A binder aimed at a helical protein surface faces a chemical bargain. Covering nonpolar side chains is rewarding, but the polar and charged groups among them give up water and need new partners. The target here is a HIT domain-containing protein from Betaproteobacteria, and the binder is a 77-residue helical minibinder. All structures and outcomes below come from a structural model, so they are plausible predictions that no experiment has checked.

Target sequence: MLPIYAQVPQCELCNTTGGELVWRNADLRVIMVNDPHFVGFVRVVWHEHVAEMTNLTPAQRHMLLDVVFTVEQVMRDVLSPTKINLASLGNMTPHLHWHVIPRFATDVNFPNPVWALTQTQAAQTAQPCVSKAQYDTLVNALRIALWA

Starting binder: SEEEKELLEKHKRTFGKLTYPFIRAGRKKGMPKATSDAILKQLAKLKEAKTAEEALKYANKVVALVLKYIAEEKAAQ

Predicted starting complex, target first:
């Protein structure tokens, strides 16, 4: 019996793109997450509401992770972040997706995870580590890299 | 500054790394020579860019041509 999460009628990733669409194929899409604290934050989202990686076939898992790794490599080439964070998670939205997050030594939570509770006045006034020009370059580079 | 020059050159190399394999794959699939020549012309202008503004201009032109070809290829399928 396959593990089944109930269809959530208000699942954001089922009912919307979930962010700014960069690229898609028949099975998955790459989107930009509009988070002012972590500019350049990307998600790779499986189109259908599937909960876990092992609910996918081996070929689907391989293809999904190849996209994730392509996003990571392009992100490193364009942004030169201190580190990339890769995570699937999904406790709040149990619809299969991967986070690809550029981390900078100066970002609001470094070295802590992006989900760490950092609710200081300094965090509220922090400047983005990624410029608009760098953001636009990342989006354009991803579009080229993912087609080929 | 030296740092700005290094960042500019890194972005030029990044688009070169991405665009040449795209053209190679497209040519194997029957991309017309006129299409590859148009993309290569804009990439050459990108590689000669001396400011971030020029680099962005020509990168956008490369992307526009790439996306146009992808749309045309999909429609022909």
């Amino acid at each position: 019996m396959l593990p089944i999460y109930a269809q959530v009628p208000q699942c954001e990733l089922c009912n919307t793109t979930g962010g700014e669409l960069v690229w898609r194929n028949a099975d998955l899409r790459v989107i930009m997450v509009n988070d002012p604290h972590f500019v350049g934050f990307v998600r790779v989202v499986w189109h259908e509401h599937v909960a876990e990686m092992t609910n996918l076939t081996p070929a689907q898992r391989h293809m999904l992770l190849d996209v994730v790794f392509t996003v990571e490599q392009v992100m490193r080439d364009v942004l030169s972040p201190t580190k990339i964070n890769l995570a699937s998670l999904g406790n709040m939205t149990p619809h299969l997706h991967w986070h690809v997050i550029p981390r900078f030594a100066t970002d609001v939570n470094f070295p802590n995870p992006v989900w760490a509770l950092t609710q200081t006045q300094a965090a509220q006034t922090a400047q983005p580590c990624v410029s608009k020009a760098q953001y636009d370059t990342l989006v354009n580079a991803l579009r080229i890299a993912l087609w080929a | 500054s030296e740092e700005e020059k290094e960042l500019l050159e890194k972005h030029k190399r990044t688009f070169g790394k991405l665009t040449y394999p795209f053209i190679r794959a497209g040519r194997k699939k029957g991309m017309p020579k006129a299409t590859s020549d148009a993309i290569l012309k804009q990439l050459a202008k990108l590689k000669e860019a001396k400011t971030a503004e020029e680099a962005l201009k020509y990168a956008n032109k490369v992307v526009a041509l790439v996306l146009k070809y992808i749309a045309e290829e999909k429609a022909a399928q």

Each trial changes the best binder so far, called the reference. The first reference is the starting binder, which the model cannot place reliably on the target.

Trial 1 combines L18G and F22H in the binder's first helix with L67Q in its third. None of the old residues has a known partner. Is this variant predicted to outperform the reference?

Result: No, it underperforms, and its placement remains uncertain. Removing three hydrophobic side chains may cost sticky surface or helix stability, but their effects cannot be separated.

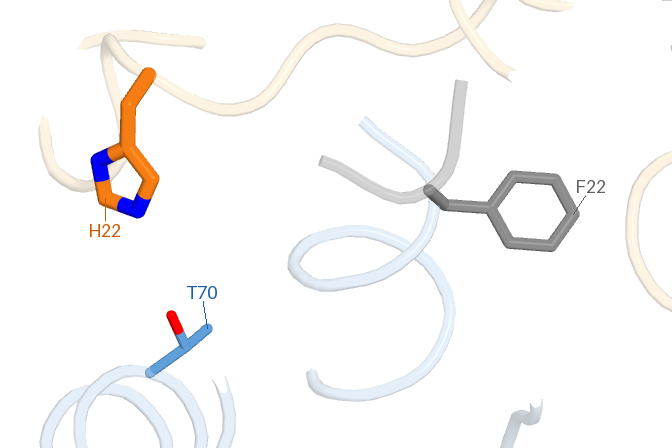
F22H near target T70, with the old binder laid onto the new pose; in close-ups the old side chain is gray, the new one orange and target residues blue. The close-ups each come from a single predicted structure, whose polar contacts are dashed; only those that persist from model to model count as bonds in the text.

Trial 2 makes L18Q alone, at a leucine with no assignable contacts. True or false: predicted binding changes very little?

Result: False; it deteriorates. No dependable pose emerges. One possible inference is that position 18 benefits from hydrophobic character, which glutamine's amide reduces.

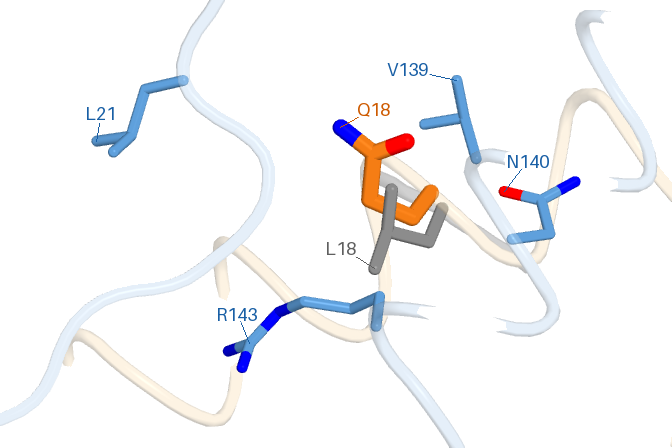
L18Q near target L21, V139, N140 and R143, with the old binder laid onto the new pose.

Trial 3 makes N60T in the third helix, where the asparagine has no established partner. In which direction, if any, does predicted binding move?

Result: There is no clear movement. One small polar residue replaces another, the placement stays unresolved, and the change is dropped.

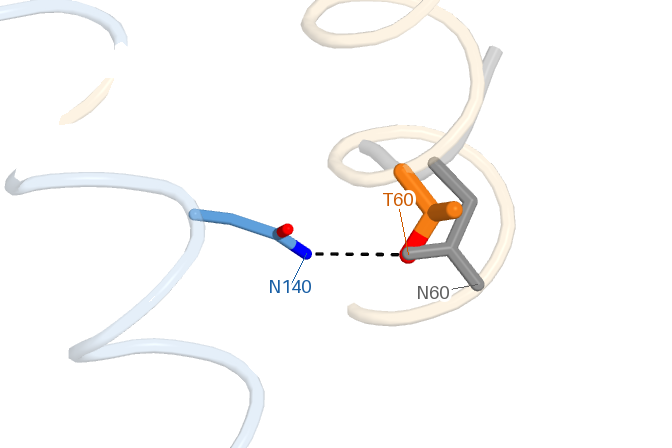
N60T beside target N140.

Trial 4 makes F22L, at a phenylalanine whose contacts are likewise unknown. What is the expected effect on complex formation?

Result: It is predicted to be about unaffected, so the reference stands. Leucine keeps the position hydrophobic, but without a reliable pose this says little about fit.

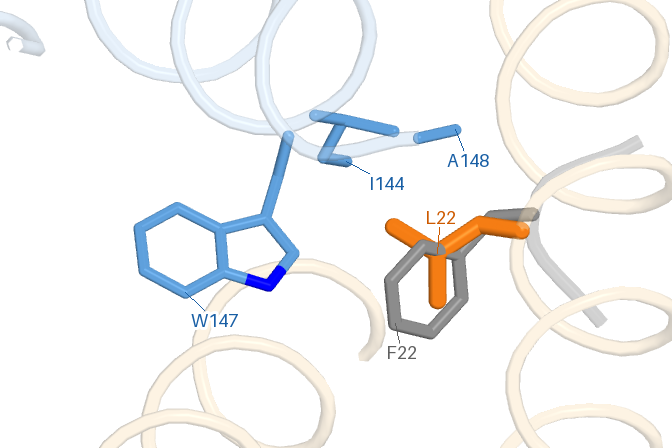
F22L with target I144, W147 and A148.

Trial 5 makes L18Y, again at the unplaced first-helix leucine. Will the modelled target be bound less tightly?

Result: No, more tightly, and Y18 is carried forward. The binder now has a credible pose, in which Y18 lies against target V74, D77 and A145 and hydrogen-bonds to D77. Tyrosine seems to suit this mixed patch because its ring covers the nonpolar side chains while its hydroxyl can serve the carboxylate.

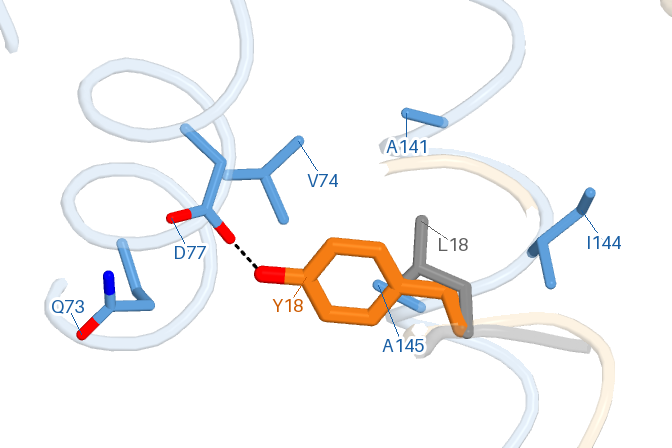
L18Y among target Q73, V74, D77, A141, I144 and A145.

Trial 6 makes Y18R, replacing the tyrosine that contacts target V74, D77 and A145. Is it correct to expect this variant to outperform the reference?

Result: Incorrect; it is predicted to underperform badly, and the pose is no longer trustworthy. Arginine could in principle pair with target D77, but a flexible, charged chain probably cannot cover the valine and alanine as a ring does.

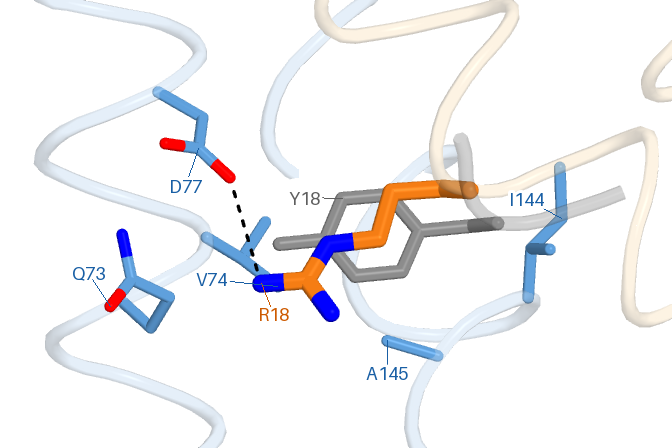
Y18R among target Q73, V74, D77, I144 and A145.

Trial 7 makes N60K. In the reference, this third-helix asparagine hydrogen-bonds to target N140. True or false: the change matters little to predicted binding?

Result: False; binding deteriorates. K60 finds no lasting partner, so the lost amide-to-amide hydrogen bond is a likely cost in this pose.

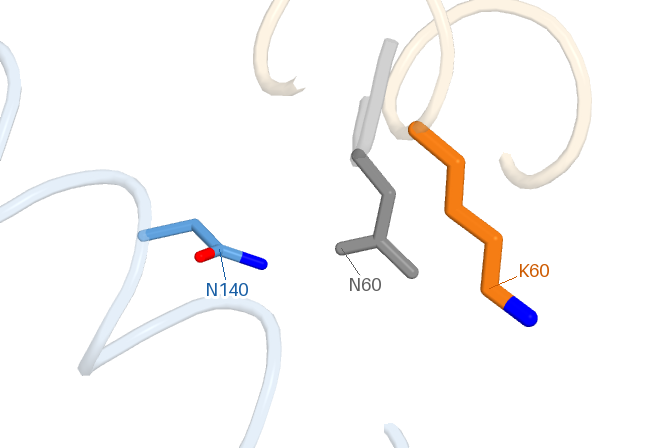
N60K beside target N140.

Trial 8 makes L56E, at a third-helix leucine with no persistent target contact. Which way, if either, does predicted binding go?

Result: Upward, and E56 joins the reference. The glutamate makes no lasting contact either, although binder E73 gains a hydrogen bond to target W147. The benefit appears indirect, and the contacts at position 56 do not explain it.

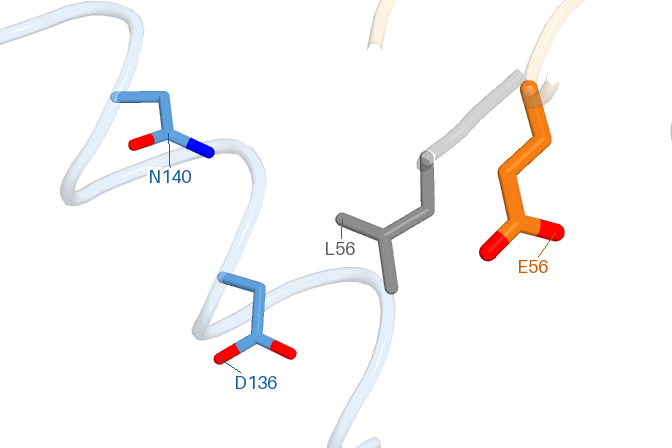
L56E near target D136 and N140.

Trial 9 makes H11L in the first helix, where the histidine only grazes target T137. How should complex formation respond?

Result: It is predicted to be favoured, and L11 is kept. Leucine also just brushes T137, while binder A25 now rests on target A148. Leucine's strong helix preference may steady the first helix, though this is conjecture.

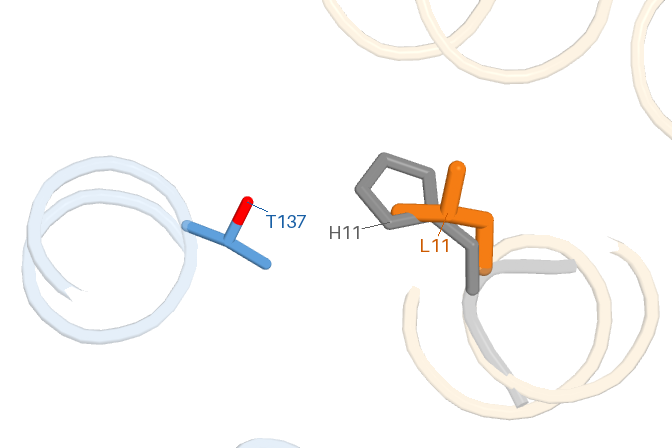
H11L beside target T137.

Trial 10 makes E56N, replacing a glutamate that has no regular target partner. Is the target expected to be bound less tightly?

Result: Yes, much less tightly. N56 hydrogen-bonds to target T137, and binder L7, L11 and F15 gain packing on target Q134, T137 and N140, respectively. However, binder K10 loses its packing on target V78, F15 on T137, and Y18 on D77. The new bond seems to come with a costly rearrangement of first-helix contacts.

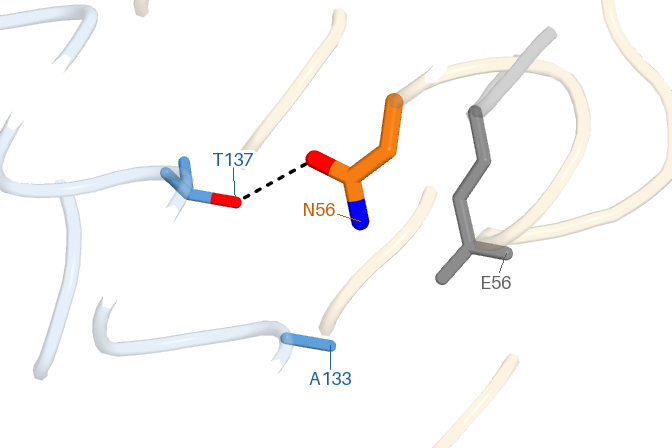
E56N near target A133 and T137.

Trial 11 makes F15L, at a first-helix ring that lies on target T137 and I144. Does the model have this variant outperforming the reference?

Result: No, it underperforms. L15 scarcely reaches I144, and binder A25 comes away from target A148. In this pose, leucine is probably too small to span the surface that the ring covers.

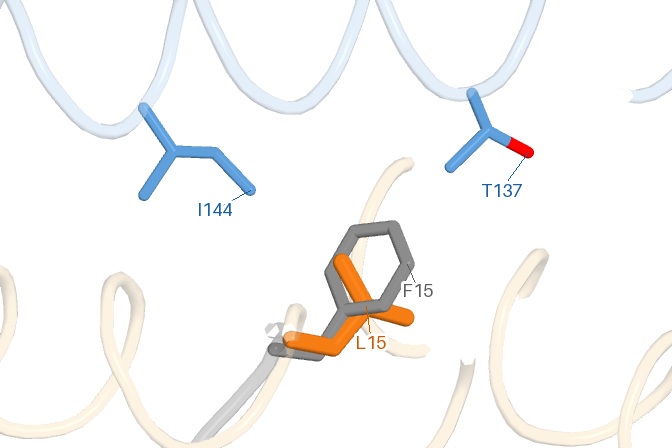
F15L with target T137 and I144.

Trial 12 combines L11N, V63I and Y69K. Binder L11 brushes target T137, while in the third helix V63 rests on target N140 and Y69 on target W147. True or false: predicted binding stays much the same?

Result: False; it deteriorates sharply. N11 and I63 keep their predecessors' contacts, but K69 does not hold W147, and binder A25 and K29 lose target A148 and W147, respectively. Uncovering the tryptophan is a plausible cause, though no single change is isolated.

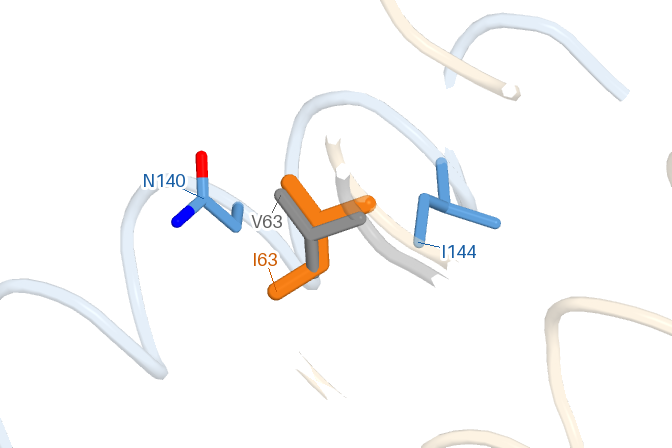
V63I with target N140 and I144.

Trial 13 combines K17L, Y18F and E73K. Binder K17 forms a salt bridge with target D77, Y18 hydrogen-bonds to D77 and covers target V74 and A145, and binder E73, in the third helix, packs against and hydrogen-bonds to target W147. What direction does predicted binding take?

Result: Steeply downward, with no reliable pose remaining. Neither leucine nor phenylalanine offers a polar partner to target D77, which may explain the loss. With three changes at once, the tyrosine hydroxyl cannot be singled out.

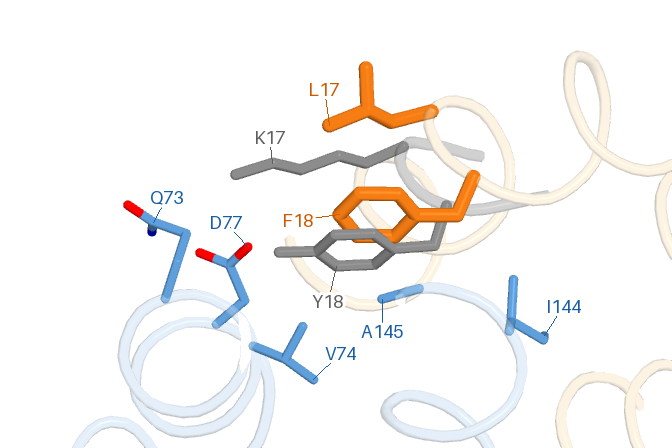
Y18F and K17L among target Q73, V74, D77, I144 and A145.

Trial 14 combines F22S, A25K and Y69E. Binder F22 covers target I144 and W147, A25 touches target A148, and Y69 lies against W147. What is predicted for complex formation?

Result: It is strongly disfavoured. S22 hydrogen-bonds to the I144 backbone, S22 and E69 still touch W147, and K25 touches A148. Nearby, binder M31 and V66 gain packing on W147, while K29 and E73 lose it. Despite the new contacts, giving up two aromatic rings probably leaves this hydrophobic patch poorly covered, although the blame cannot be divided.

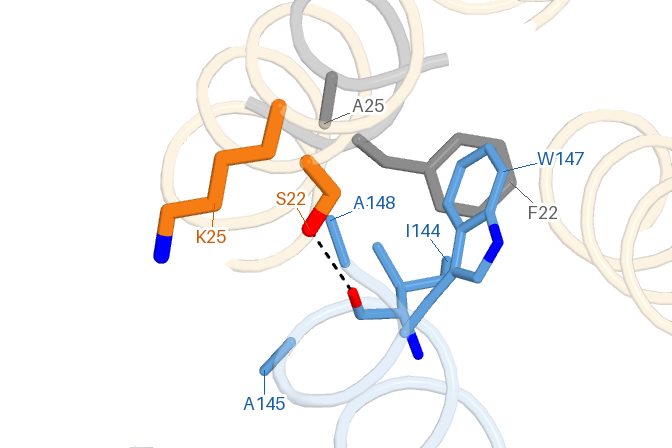
F22S and A25K near target I144, A145, W147 and A148.

Trial 15 combines E56N, N60K and L67E, all in the third helix. In the current reference, E56 and N60 have no persistent target contact, and L67 grazes target N140 and R143. Will the target be bound less tightly in the model?

Result: No, more tightly, and all three changes are carried forward. The pose shifts. N56 hydrogen-bonds to the backbone of target A133 and T137, bonds to the T137 and N140 side chains, and packs against D136 and T137. E67 forms a salt bridge with target R143, while K60 only skims N140.

Binder L7, L11 and F15 gain packing on target Q134, T137 and N140, respectively, whereas F22 leaves I144, A25 leaves A148 and K29 leaves W147. E56N and N60K each hurt when tried alone, so context matters. The salt bridge may support a pose in which asparagine's amide is well satisfied, but E67 is not tested separately.

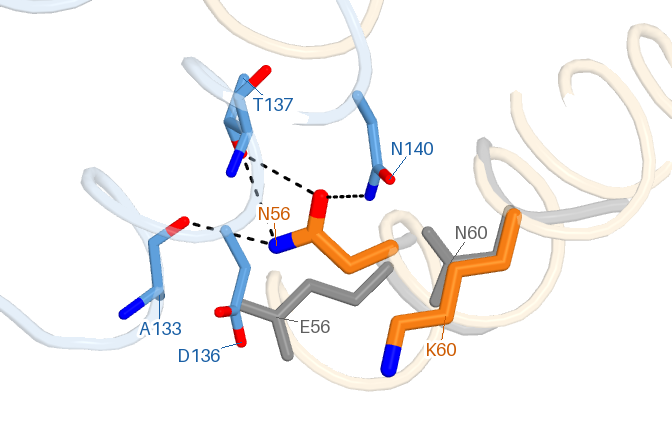
E56N and N60K near target A133, D136, T137 and N140, with the old binder laid onto the new pose.

Trial 16 makes F15L in the shifted pose, where the ring contacts target T137, N140, A141 and I144. Is it correct to say that this variant should outperform the reference?

Result: Incorrect; predicted performance is on par, and F15 stays. L15 retains T137 and N140, and binder T14 gains packing on target V78. That gain, or the third helix's new polar contacts, may explain why the ring matters less than in trial 11.

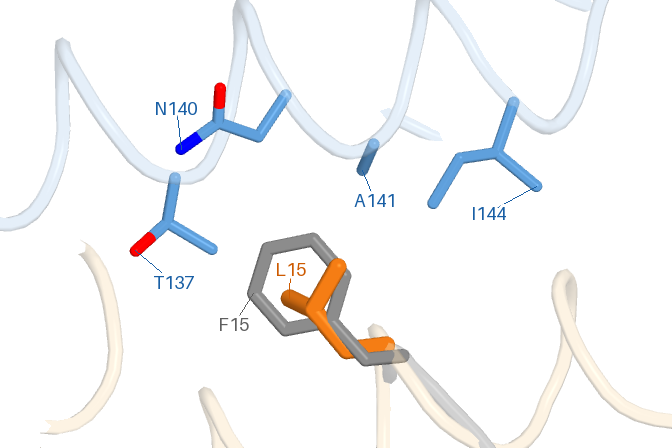
F15L with target T137, N140, A141 and I144.

Trial 17 makes A25E, at a first-helix alanine that no longer holds any target residue. True or false: predicted binding changes very little?

Result: True, and A25 stays. E25 also has no steady partner and probably remains in water. Binder F15 loses its packing on target T137 without evident cost.

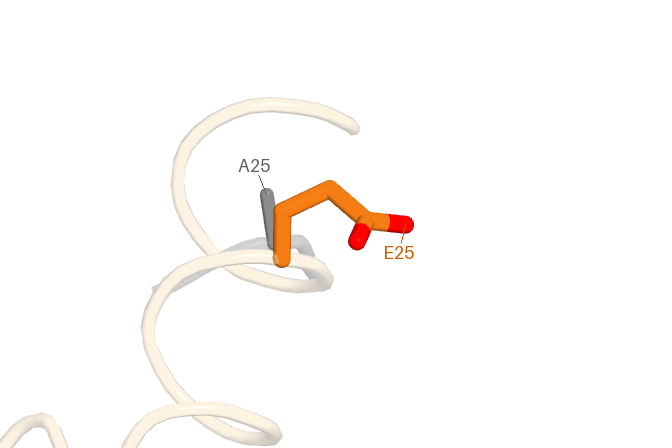
A25E, with no target residue close enough to be drawn.

The best design overall is the one from trial 15, which differs from the start by H11L, L18Y, L56N, N60K and L67E. It is predicted to bind far better than the starting binder, with a confidently modelled interface.

Final binder: SEEEKELLEKLKRTFGKYTYPFIRAGRKKGMPKATSDAILKQLAKLKEAKTAEEANKYAKKVVALVEKYIAEEKAAQ

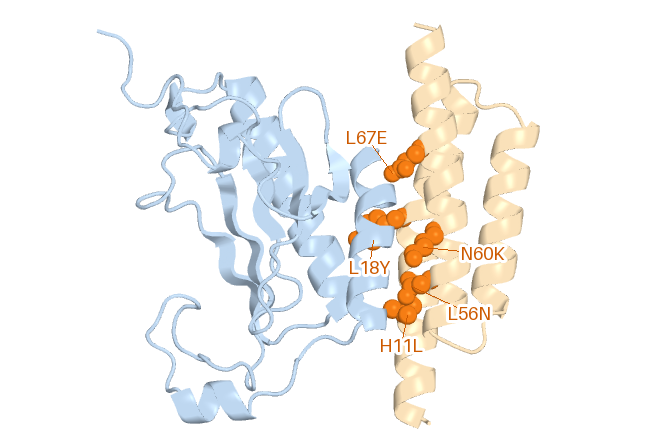
The final complex, with the target pale blue, the binder pale orange and side chains that differ from the start as orange spheres.

The predictions favour a binder that pairs hydrophobic cover with well-placed polar groups. The clearest preference is for tyrosine at binder position 18, covering target V74 and A145 and hydrogen-bonding to D77, with K17 supplying a salt bridge to the same aspartate. Target I144 and W147 call for nonpolar company, provided by binder F15, V62 and V63 on the isoleucine and F22, V66 and I70 on the tryptophan. Position 15 suits phenylalanine, though leucine is tolerated in the final pose.

Along the polar stretch of that target helix, the model favours an amide at binder position 56 for A133, T137 and N140, and a carboxylate at 67 for R143, with the evidence resting on their introduction together with K60. The predictions argue against glutamine or arginine at 18, against combinations that leave target D77 without partners or replace aromatic rings near W147 with polar residues, and against assuming that an added hydrogen bond helps regardless of the surrounding pose.